The target is the tRNA threonylcarbamoyladenosine biosynthesis protein TsaE from a Clostridiaceae bacterium.

Target sequence: MQEKFYQTNSVKETYLFGEALGRCLVAGDILALAGELGAGKTTITHGIAQGLGITSPISSPTFTLLFEHPAGTKNLPLFHFDAYRIADEAEWYDAGFMEYFDNQGVVIIEWADKIKNVLPQTAKWLYITTDIAQPDQRVFRLSLEHNANFNWKNLIPWAITQESFMENRNGTDN

Starting minibinder: MTEEDLEILEGAKEAHEYFSKKIEEFEASDLSDVAKLFYAALKKNHSVQAKLLKEETPNTKQLIELREIAKEIVEGVEEN

The two are predicted to dock like this:
């Protein structure tokens, strides 16, 4: 796995970062979102959907578990999951959700760490952290396979160093 | 500080000055909306470089990382 680190300092920047990330995704991509309640998983999903050309409205499917968004301007459907209420991986299998991992479109999963073991190793992981002292700031860790074909240059405007990422976490955890 | 660390620090000071000149060039330019995004990121990166270079024992690993990010940002401005 290779890792890159990013920071946004406003809701607007988070939306723009999500839009840039969405432009990097292709059919068959699974983007796993992890972060605390209120970290902005749905906000960044809105930006990502914009980058995918999705025109239908975005909201978290916490109770329905899945919203299907038909392909928009880029001919890529979006399958937006929220695993918050999933008790274990068996429940995920029983719901029949694995059929969406068959390269038909882009999959975004909020609370994806609850179903980590069902996700393929090709899944892209975005970990989101916040700072109470800076309520609009988000810090991101993007993790994907070493051999993944991914256009990192689209995300460079938000890039921070690994040391800056570690400093933010250490300051928060003190 | 090792002799290798001192060479890295000297290179980082040279790179910081190079990026200062790029910032002046870009500020005088008519940048596209996309290029403006990259330019703003370069200024933030450059400010962090300046902070580290003022420290008594600068973090040389972080300075290398900042320089590599800044190079990619400059490419982003120039390509857009």
């Amino acid at each position: 796995m290779q890792e890159k680190f990013y920071q946004t300092n406003s809701v607007k920047e988070t939306y723009l970062f999500g839009e840039a990330l969405g432009r990097c995704l292709v059919a068959g991509d699974i983007l796993a979102l992890a972060g605390e309640l209120g970290a902005g998983k749905t906000t960044i999903t809105h930006g990502i959907a914009q980058g995918l050309g999705i025109t239908s409205p975005i909201s978290s499917p916490t109770f329905t578990l899945l919203f299907e968004h038909p392909a928009g301007t880029k001919n890529l459907p979006l399958f937006h999951f929220d695993a918050y209420r999933i008790a274990d991986e068996a429940e995920w299998y029983d719901a029949g959700f694995m059929e969406y991992f068959d390269n038909q479109g882009v999959v975004i999963i909020e609370w994806a760490d609850k179903i980590k073991n069902v996700l393929p190793q090709t899944a892209k992981w975005l970990y989101i952290t916040t700072d109470i002292a800076q309520p609009d700031q988000r810090v991101f860790r993007l993790s994907l396979e070493h051999n993944a074909n991914f256009n990192w240059k689209n995300l460079i405007p938000w890039a921070i160093t690994q040391e800056s990422f570690m400093e933010n976490r250490n300051g928060t955890d003190n | 500080m090792t002799e290798e660390d001192l060479e890295i620090l000297e290179g980082a000071k040279e790179a910081h000055e190079y990026f200062s000149k790029k910032i002046e060039e870009f500020e005088a330019s008519d940048l596209s909306d996309v290029a403006k995004l990259f330019y703003a990121a370069l200024k933030k990166n450059h400010s962090v470089q300046a902070k580290l270079l003022k420290e008594e024992t600068p973090n040389t690993k972080q300075l290398i990382e900042l320089r590599e990010i800044a190079k990619e940002i400059v490419e982003g401005v120039e390509e857009n």

All structures and binding effects here are computed predictions, not measurements.

## Round 1: A41G

What is the predicted binding consequence of the binder mutation A41G? Decline, and a steep one. Ala41, on helix 2, rests against the target's Pro157; with glycine, no reliable binding mode emerges. Losing a methyl group or loosening the helix may be more than this particular sequence tolerates. The starting design remains our baseline.

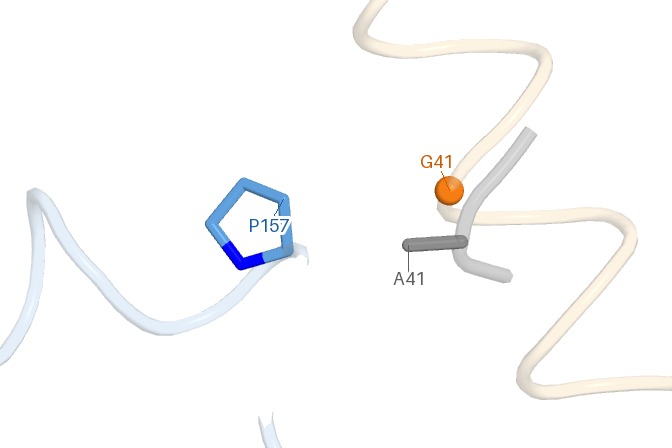
A41G overlaid on the earlier pose, with the old side chain gray, the new residue orange and the target's Pro157 blue. Here and below, any dashes link polar atoms that lie close in one sampled model; the text goes by what most predictions agree on, which may be fewer bonds.

## Round 2: I73A

Does I73A improve predicted binding, or is it a liability? Here it's a serious liability. Ile73, on helix 3, meets the target's Ile156, and the alanine variant cannot be placed with confidence. This baseline may depend on that hydrophobic contact.

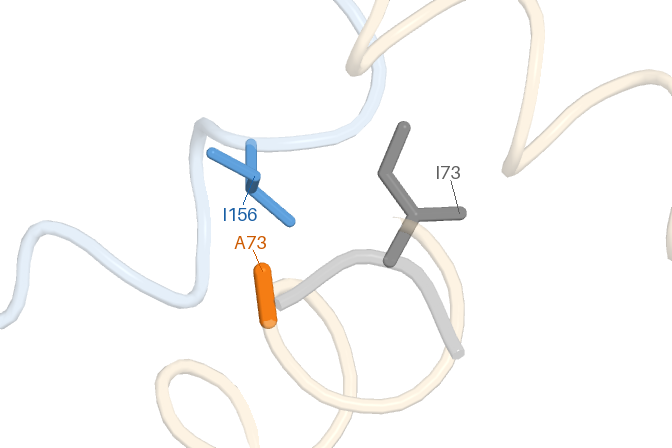
I73A overlaid on the earlier pose, beside the target's Ile156.

## Round 3: E65R

Would you expect E65R to bind more tightly or more loosely than the baseline? Far more loosely, by prediction. Glu65 lies against the target's Thr161 and hydrogen-bonds to the backbone of its Gln162. Arginine yields no convincing complex, perhaps because its side chain cannot accept that bond.

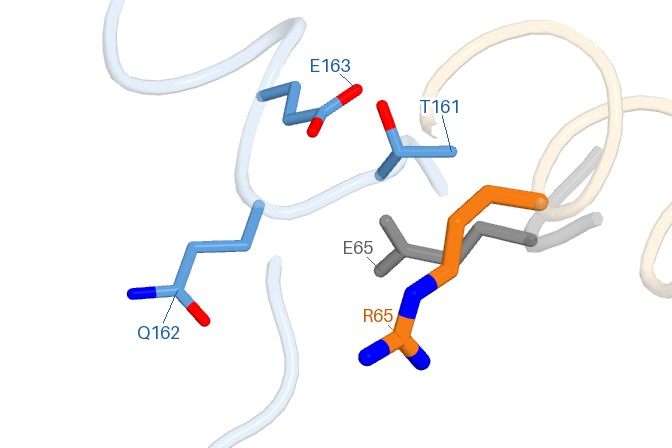
E65R with the target's Thr161, Gln162 and Glu163.

## Round 4: L37E

What does L37E do to predicted affinity? Reduces it sharply. Leu37 covers the target's Pro157 and Trp158, whereas the glutamate variant has no dependable placement. Burying a charge against those rings is probably costly.

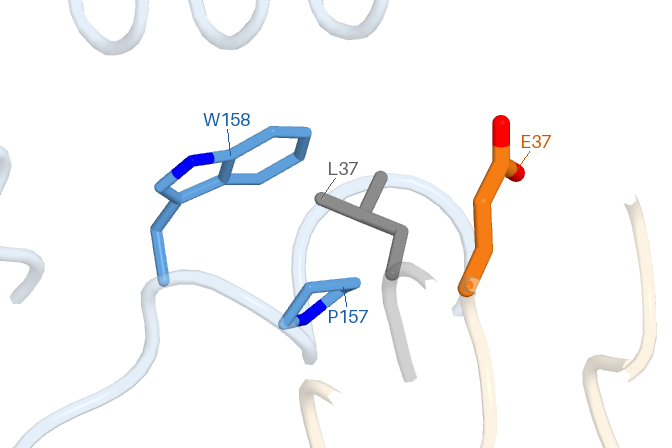
L37E overlaid on the earlier pose, by the target's Pro157 and Trp158.

## Round 5: A41M

Does A41M still hold onto the target as well as before? No, its predicted hold is much weaker. Methionine may be too large for the space where alanine meets the target's Pro157, and no clear bound arrangement appears.

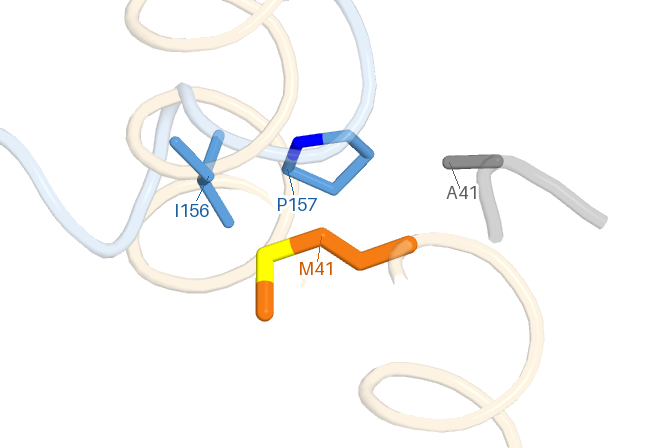
A41M overlaid on the earlier pose, near the target's Ile156 and Pro157.

## Round 6: N59Y

Is it correct to say that N59Y outperforms the baseline? No, it is predicted to underperform badly. Asn59, in a binder loop, only grazes the target's Glu163, yet tyrosine leaves the whole complex uncertain. So faint a contact doesn't explain the loss.

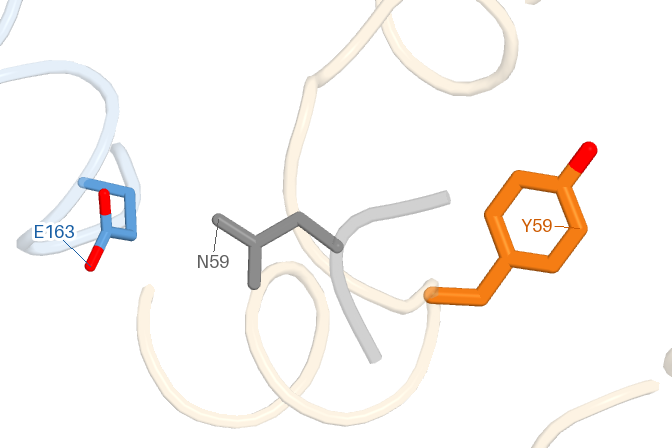
N59Y overlaid on the earlier pose, next to the target's Glu163.

## Round 7: L52V

Which word describes the predicted effect of L52V on binding? Improvement. Neither leucine nor valine at this helix 2 position keeps in touch with the target, so the effect may be indirect, perhaps through the binder's own packing. L52V joins the baseline.

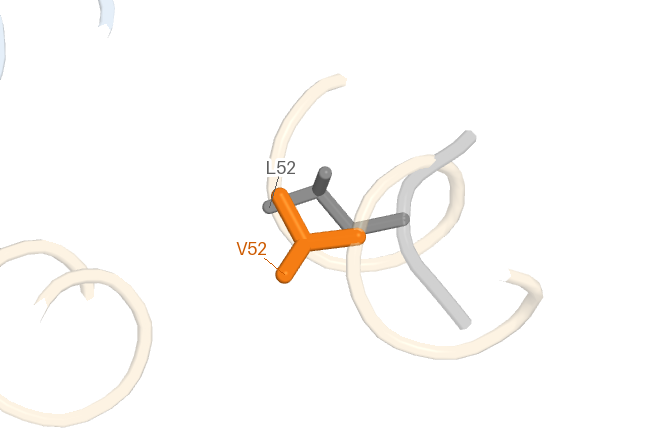
L52V, with no target residue close enough to draw.

## Round 8: Q62Y

Is Q62Y a help to binding or a liability? A major liability, as modelled. Gln62 hydrogen-bonds to the target's Thr161 and nestles against that residue and Glu163. Tyrosine gives no trustworthy complex; its rigid ring probably cannot reproduce the fit of the flexible amide side chain.

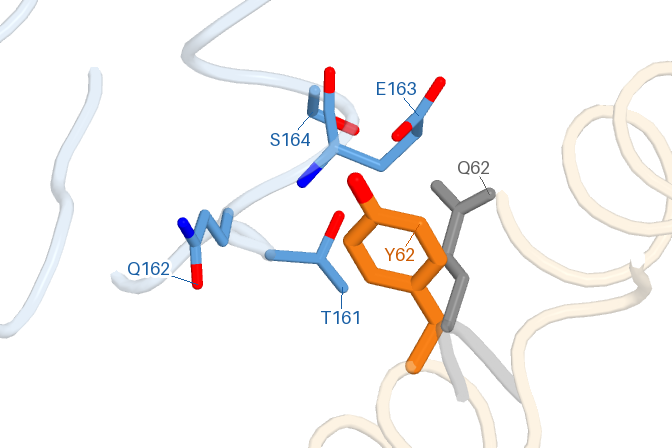
Q62Y overlaid on the earlier pose, with the target's Thr161 through Ser164.

## Round 9: L37H/F38V/I69V

Can you tell me whether L37H/F38V/I69V binds more tightly or more loosely? Much more loosely, the prediction says. In the baseline, Leu37 meets the target's Pro157 and Trp158, Phe38 its Ile156 and Pro157, and Ile69 its Ile156 and Ala159. The variant finds no settled position. Reduced hydrophobic coverage is a likely cause, though we cannot blame any single mutation.

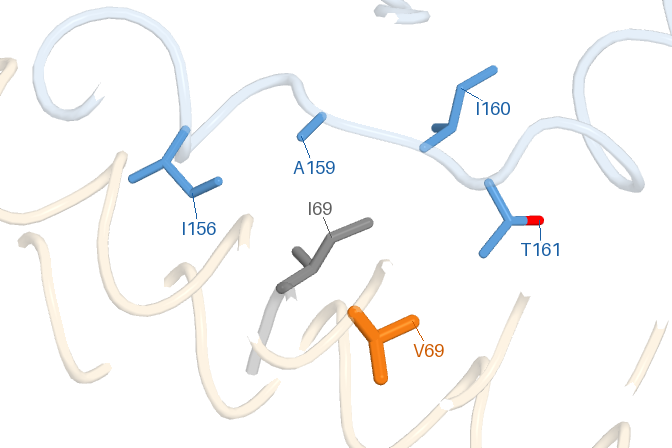
I69V overlaid on the earlier pose, with the target's Ile156, Ala159, Ile160 and Thr161.

## Round 10: A41V

What happens to affinity with A41V? It is predicted to plunge. Alanine's contact with the target's Pro157 gives way to an uncertain complex. As with methionine, crowding is plausible, and valine is also less suited to a helix.

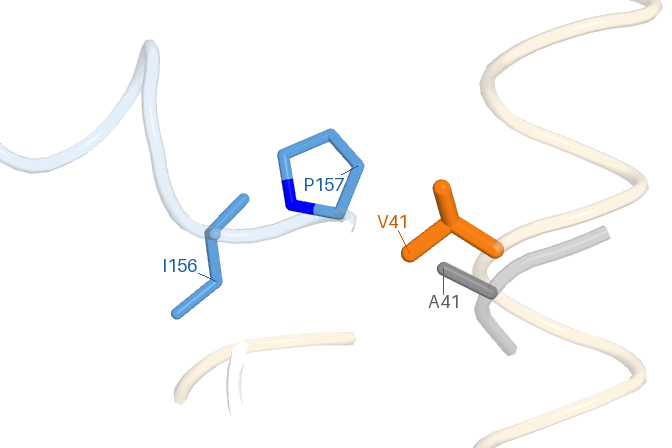
A41V overlaid on the earlier pose, near the target's Ile156 and Pro157.

## Round 11: A41G

Does A41G hold on as well as the current baseline? Yes, and it is predicted to hold even better. Glycine only brushes the target's Pro157, where alanine sat snugly, and the binder's Leu37 loses the target's Pro157 and Trp158. Those losses don't explain a gain. But notice that only L52V separates this variant from round 1: a residue away from the interface can reverse a mutation's predicted effect. The baseline becomes A41G/L52V.

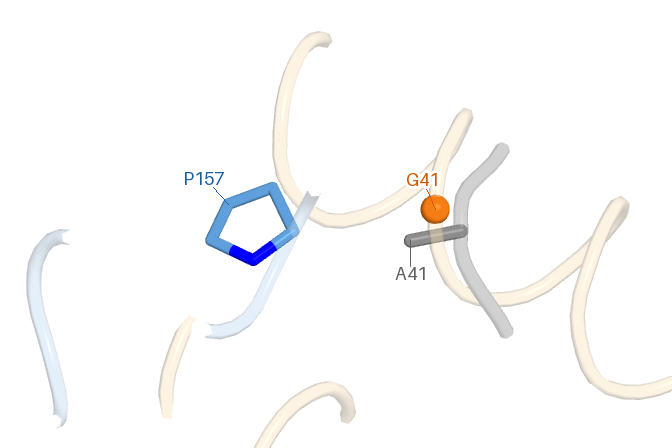
A41G beside the target's Pro157.

## Round 12: I73A

Can we say that I73A outperforms this baseline? No, its computed binding falls far short. Alanine scarcely reaches the target's Ile156, which isoleucine leaned on. The binder shifts, and its Gln62 loses a hydrogen bond to the target's Ser164. In this setting, Ile73 seems to help position helix 3.

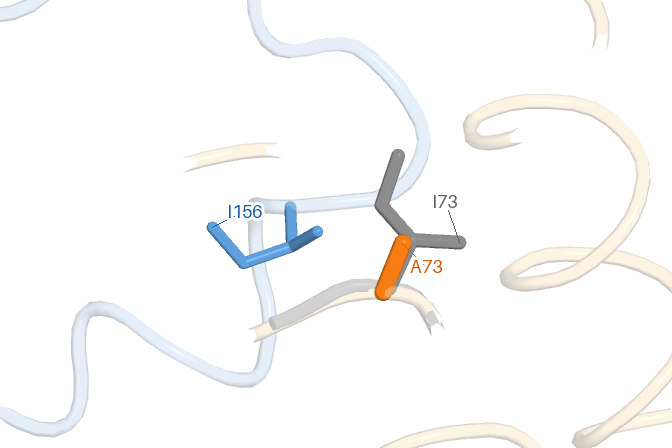
I73A beside the target's Ile156.

## Round 13: K44R/A50S/I73A

What is predicted for binding with K44R/A50S/I73A? Improvement. Arg44 keeps lysine's salt bridge with the target's Glu13 and adds a hydrogen bond to the backbone of its Pro157. Position 50 makes no lasting target contact either way, and Ala73 only skims the target's Ile156.

Elsewhere, the binder's Leu37 regains the target's Pro157 and Trp158, Phe38 picks up the target's Lys153, and Ile69 lets go of the target's Ile156. Arginine's broad guanidinium group may anchor helix 2, but its contribution isn't isolated. All three mutations enter the baseline.

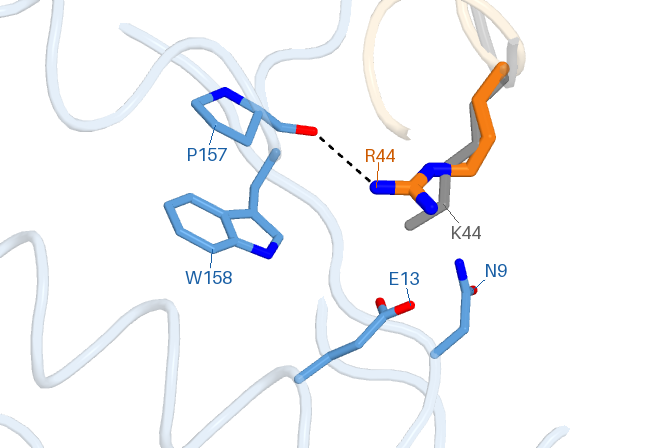
K44R with the target's Asn9, Glu13, Pro157 and Trp158.

## Round 14: A73I

Does the reversal A73I improve binding, or is it a liability? It's a predicted liability. The binder's Ile73 and Ile69 again press on the target's Ile156, but Leu37 leaves the target's Pro157 and Trp158, and Phe38 leaves its Lys153. This suggests a trade between the helices, with alanine preferable when helix 2 can engage more fully in return.

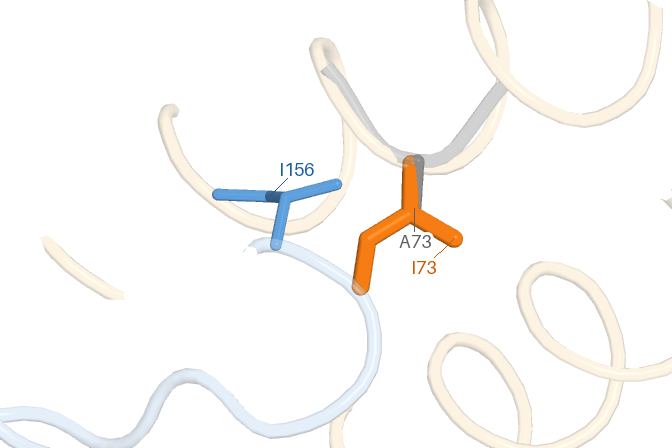
A73I beside the target's Ile156.

## Round 15: L66H

Would you say L66H binds more tightly or more loosely? Far more loosely, as computed. Leu66 sits against the target's Thr161; histidine makes no consistent contact, and the binder docks differently. A polar ring seems a poor substitute for leucine's nonpolar surface.

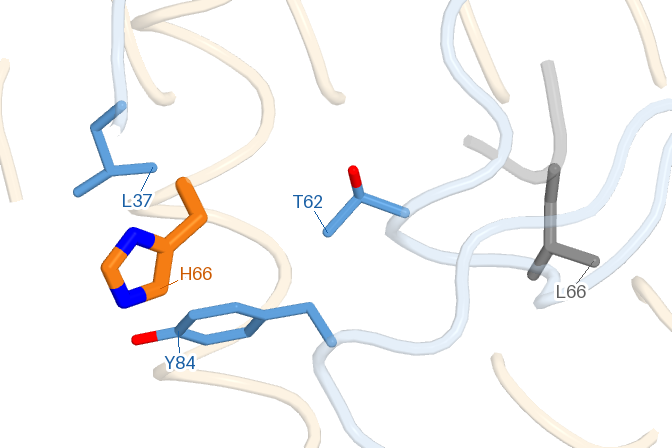
L66H, with the old binder overlaid on the new pose, near the target's Leu37, Thr62 and Tyr84.

## Round 16: Q62M/L66Q/I69H

What does Q62M/L66Q/I69H do to predicted affinity? Lowers it greatly. The original residues together grip the target's Ala159, Ile160, Thr161, Glu163 and Ser164. None of their replacements stays in contact, and the binding mode changes. Removing a hydrogen-bonding amide while making hydrophobic neighbors polar probably spoils this face of helix 3.

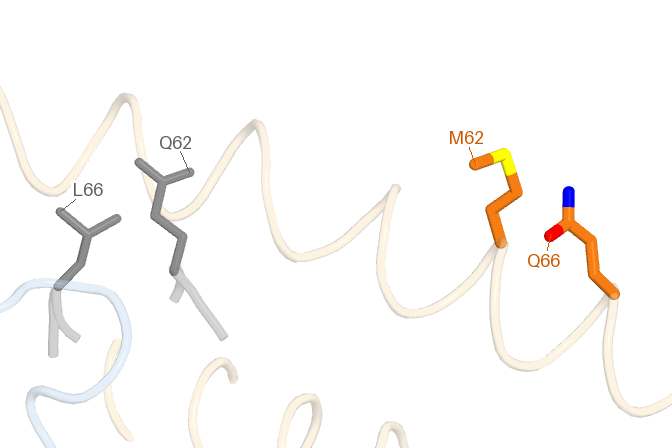
Q62M/L66Q, with the old binder overlaid on the new pose and no target residue close enough to draw.

## Round 17: L42F/R44K/A70Q

Does L42F/R44K/A70Q keep the baseline's grip? No, the predicted grip is far weaker, with no credible bound structure. Leu42 and Ala70 have no regular target partners, while Arg44 links the target's Glu13 and Pro157. Losing arginine's backbone bond could matter, as could added bulk within the binder; we can't separate them.

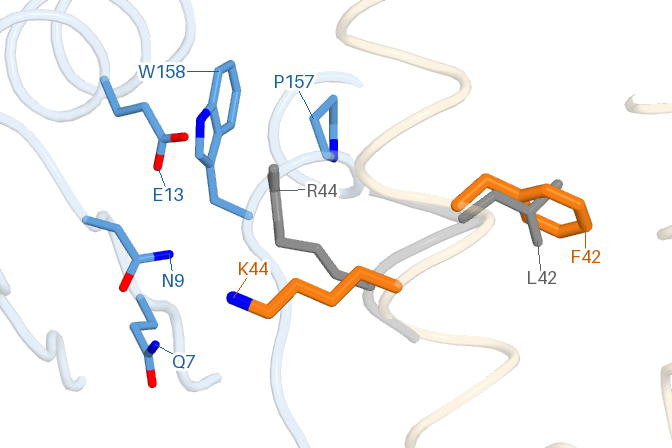
L42F/R44K overlaid on the earlier pose, with target residues including Glu13, Pro157 and Trp158.

## Round 18: F38Y/I69Y/A73E

Is it fair to say that F38Y/I69Y/A73E outperforms the baseline? No, it is predicted to bind much worse. Tyr38 retains the target's Ile156 and Pro157, and swaps packing against its Lys153 for a hydrogen bond to that residue's backbone. Tyr69 keeps the target's Ala159 and Ile160 and adds Ile156 and Thr161. Glu73 presses on the target's Ile156, which alanine hardly reached. The added contacts don't explain the decline, though burying polar and charged groups there may cost more than it returns.

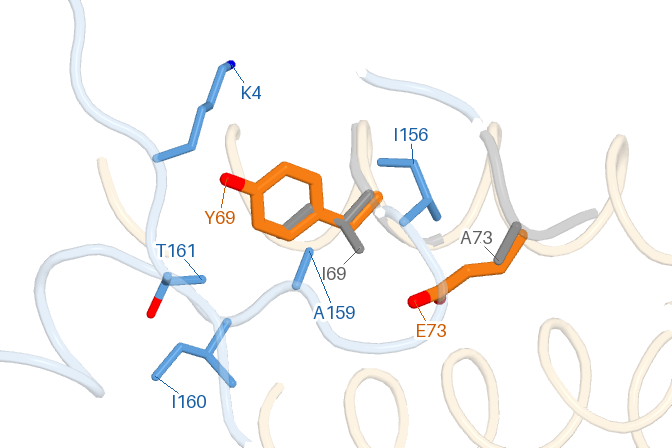
I69Y/A73E with the target's Lys4, Ile156, Ala159, Ile160 and Thr161.

## What does this target want?

The best design is that of round 13, A41G/K44R/A50S/L52V/I73A. It is predicted to bind far better than the start, through a confidently modelled interface.

Final sequence: MTEEDLEILEGAKEAHEYFSKKIEEFEASDLSDVAKLFYAGLKRNHSVQSKVLKEETPNTKQLIELREIAKEAVEGVEEN

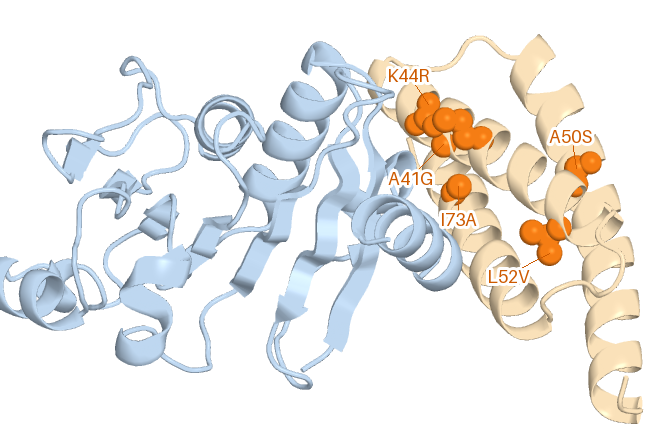
The final complex, with the target pale blue, the binder pale orange and side chains that differ from the start as orange spheres.

The predictions favor hydrophobic side chains along the target's stretch from Ile156 to Thr161, supplied by the binder's Leu37, Phe38, Leu66 and Ile69. Around them they favor polar partners: Arg44 for the target's Glu13 and Pro157 backbone, Gln62 for its Thr161 and Ser164, and Glu65 for its Gln162 backbone. The binder's Glu72 also lies against the target's Lys153 and Ile156, and Glu75 forms a salt bridge with that lysine, though neither glutamate is varied here.

Binder position 41 does best small, with glycine favored once Val52 is present. Alanine at 73 is favored only in the design that also carries Arg44 and Ser50, so judge such choices in context. The predictions argue against bulk at 41, tyrosine at 59 or 62, charge reversal at 65, and polar or charged replacements on the binder's hydrophobic face.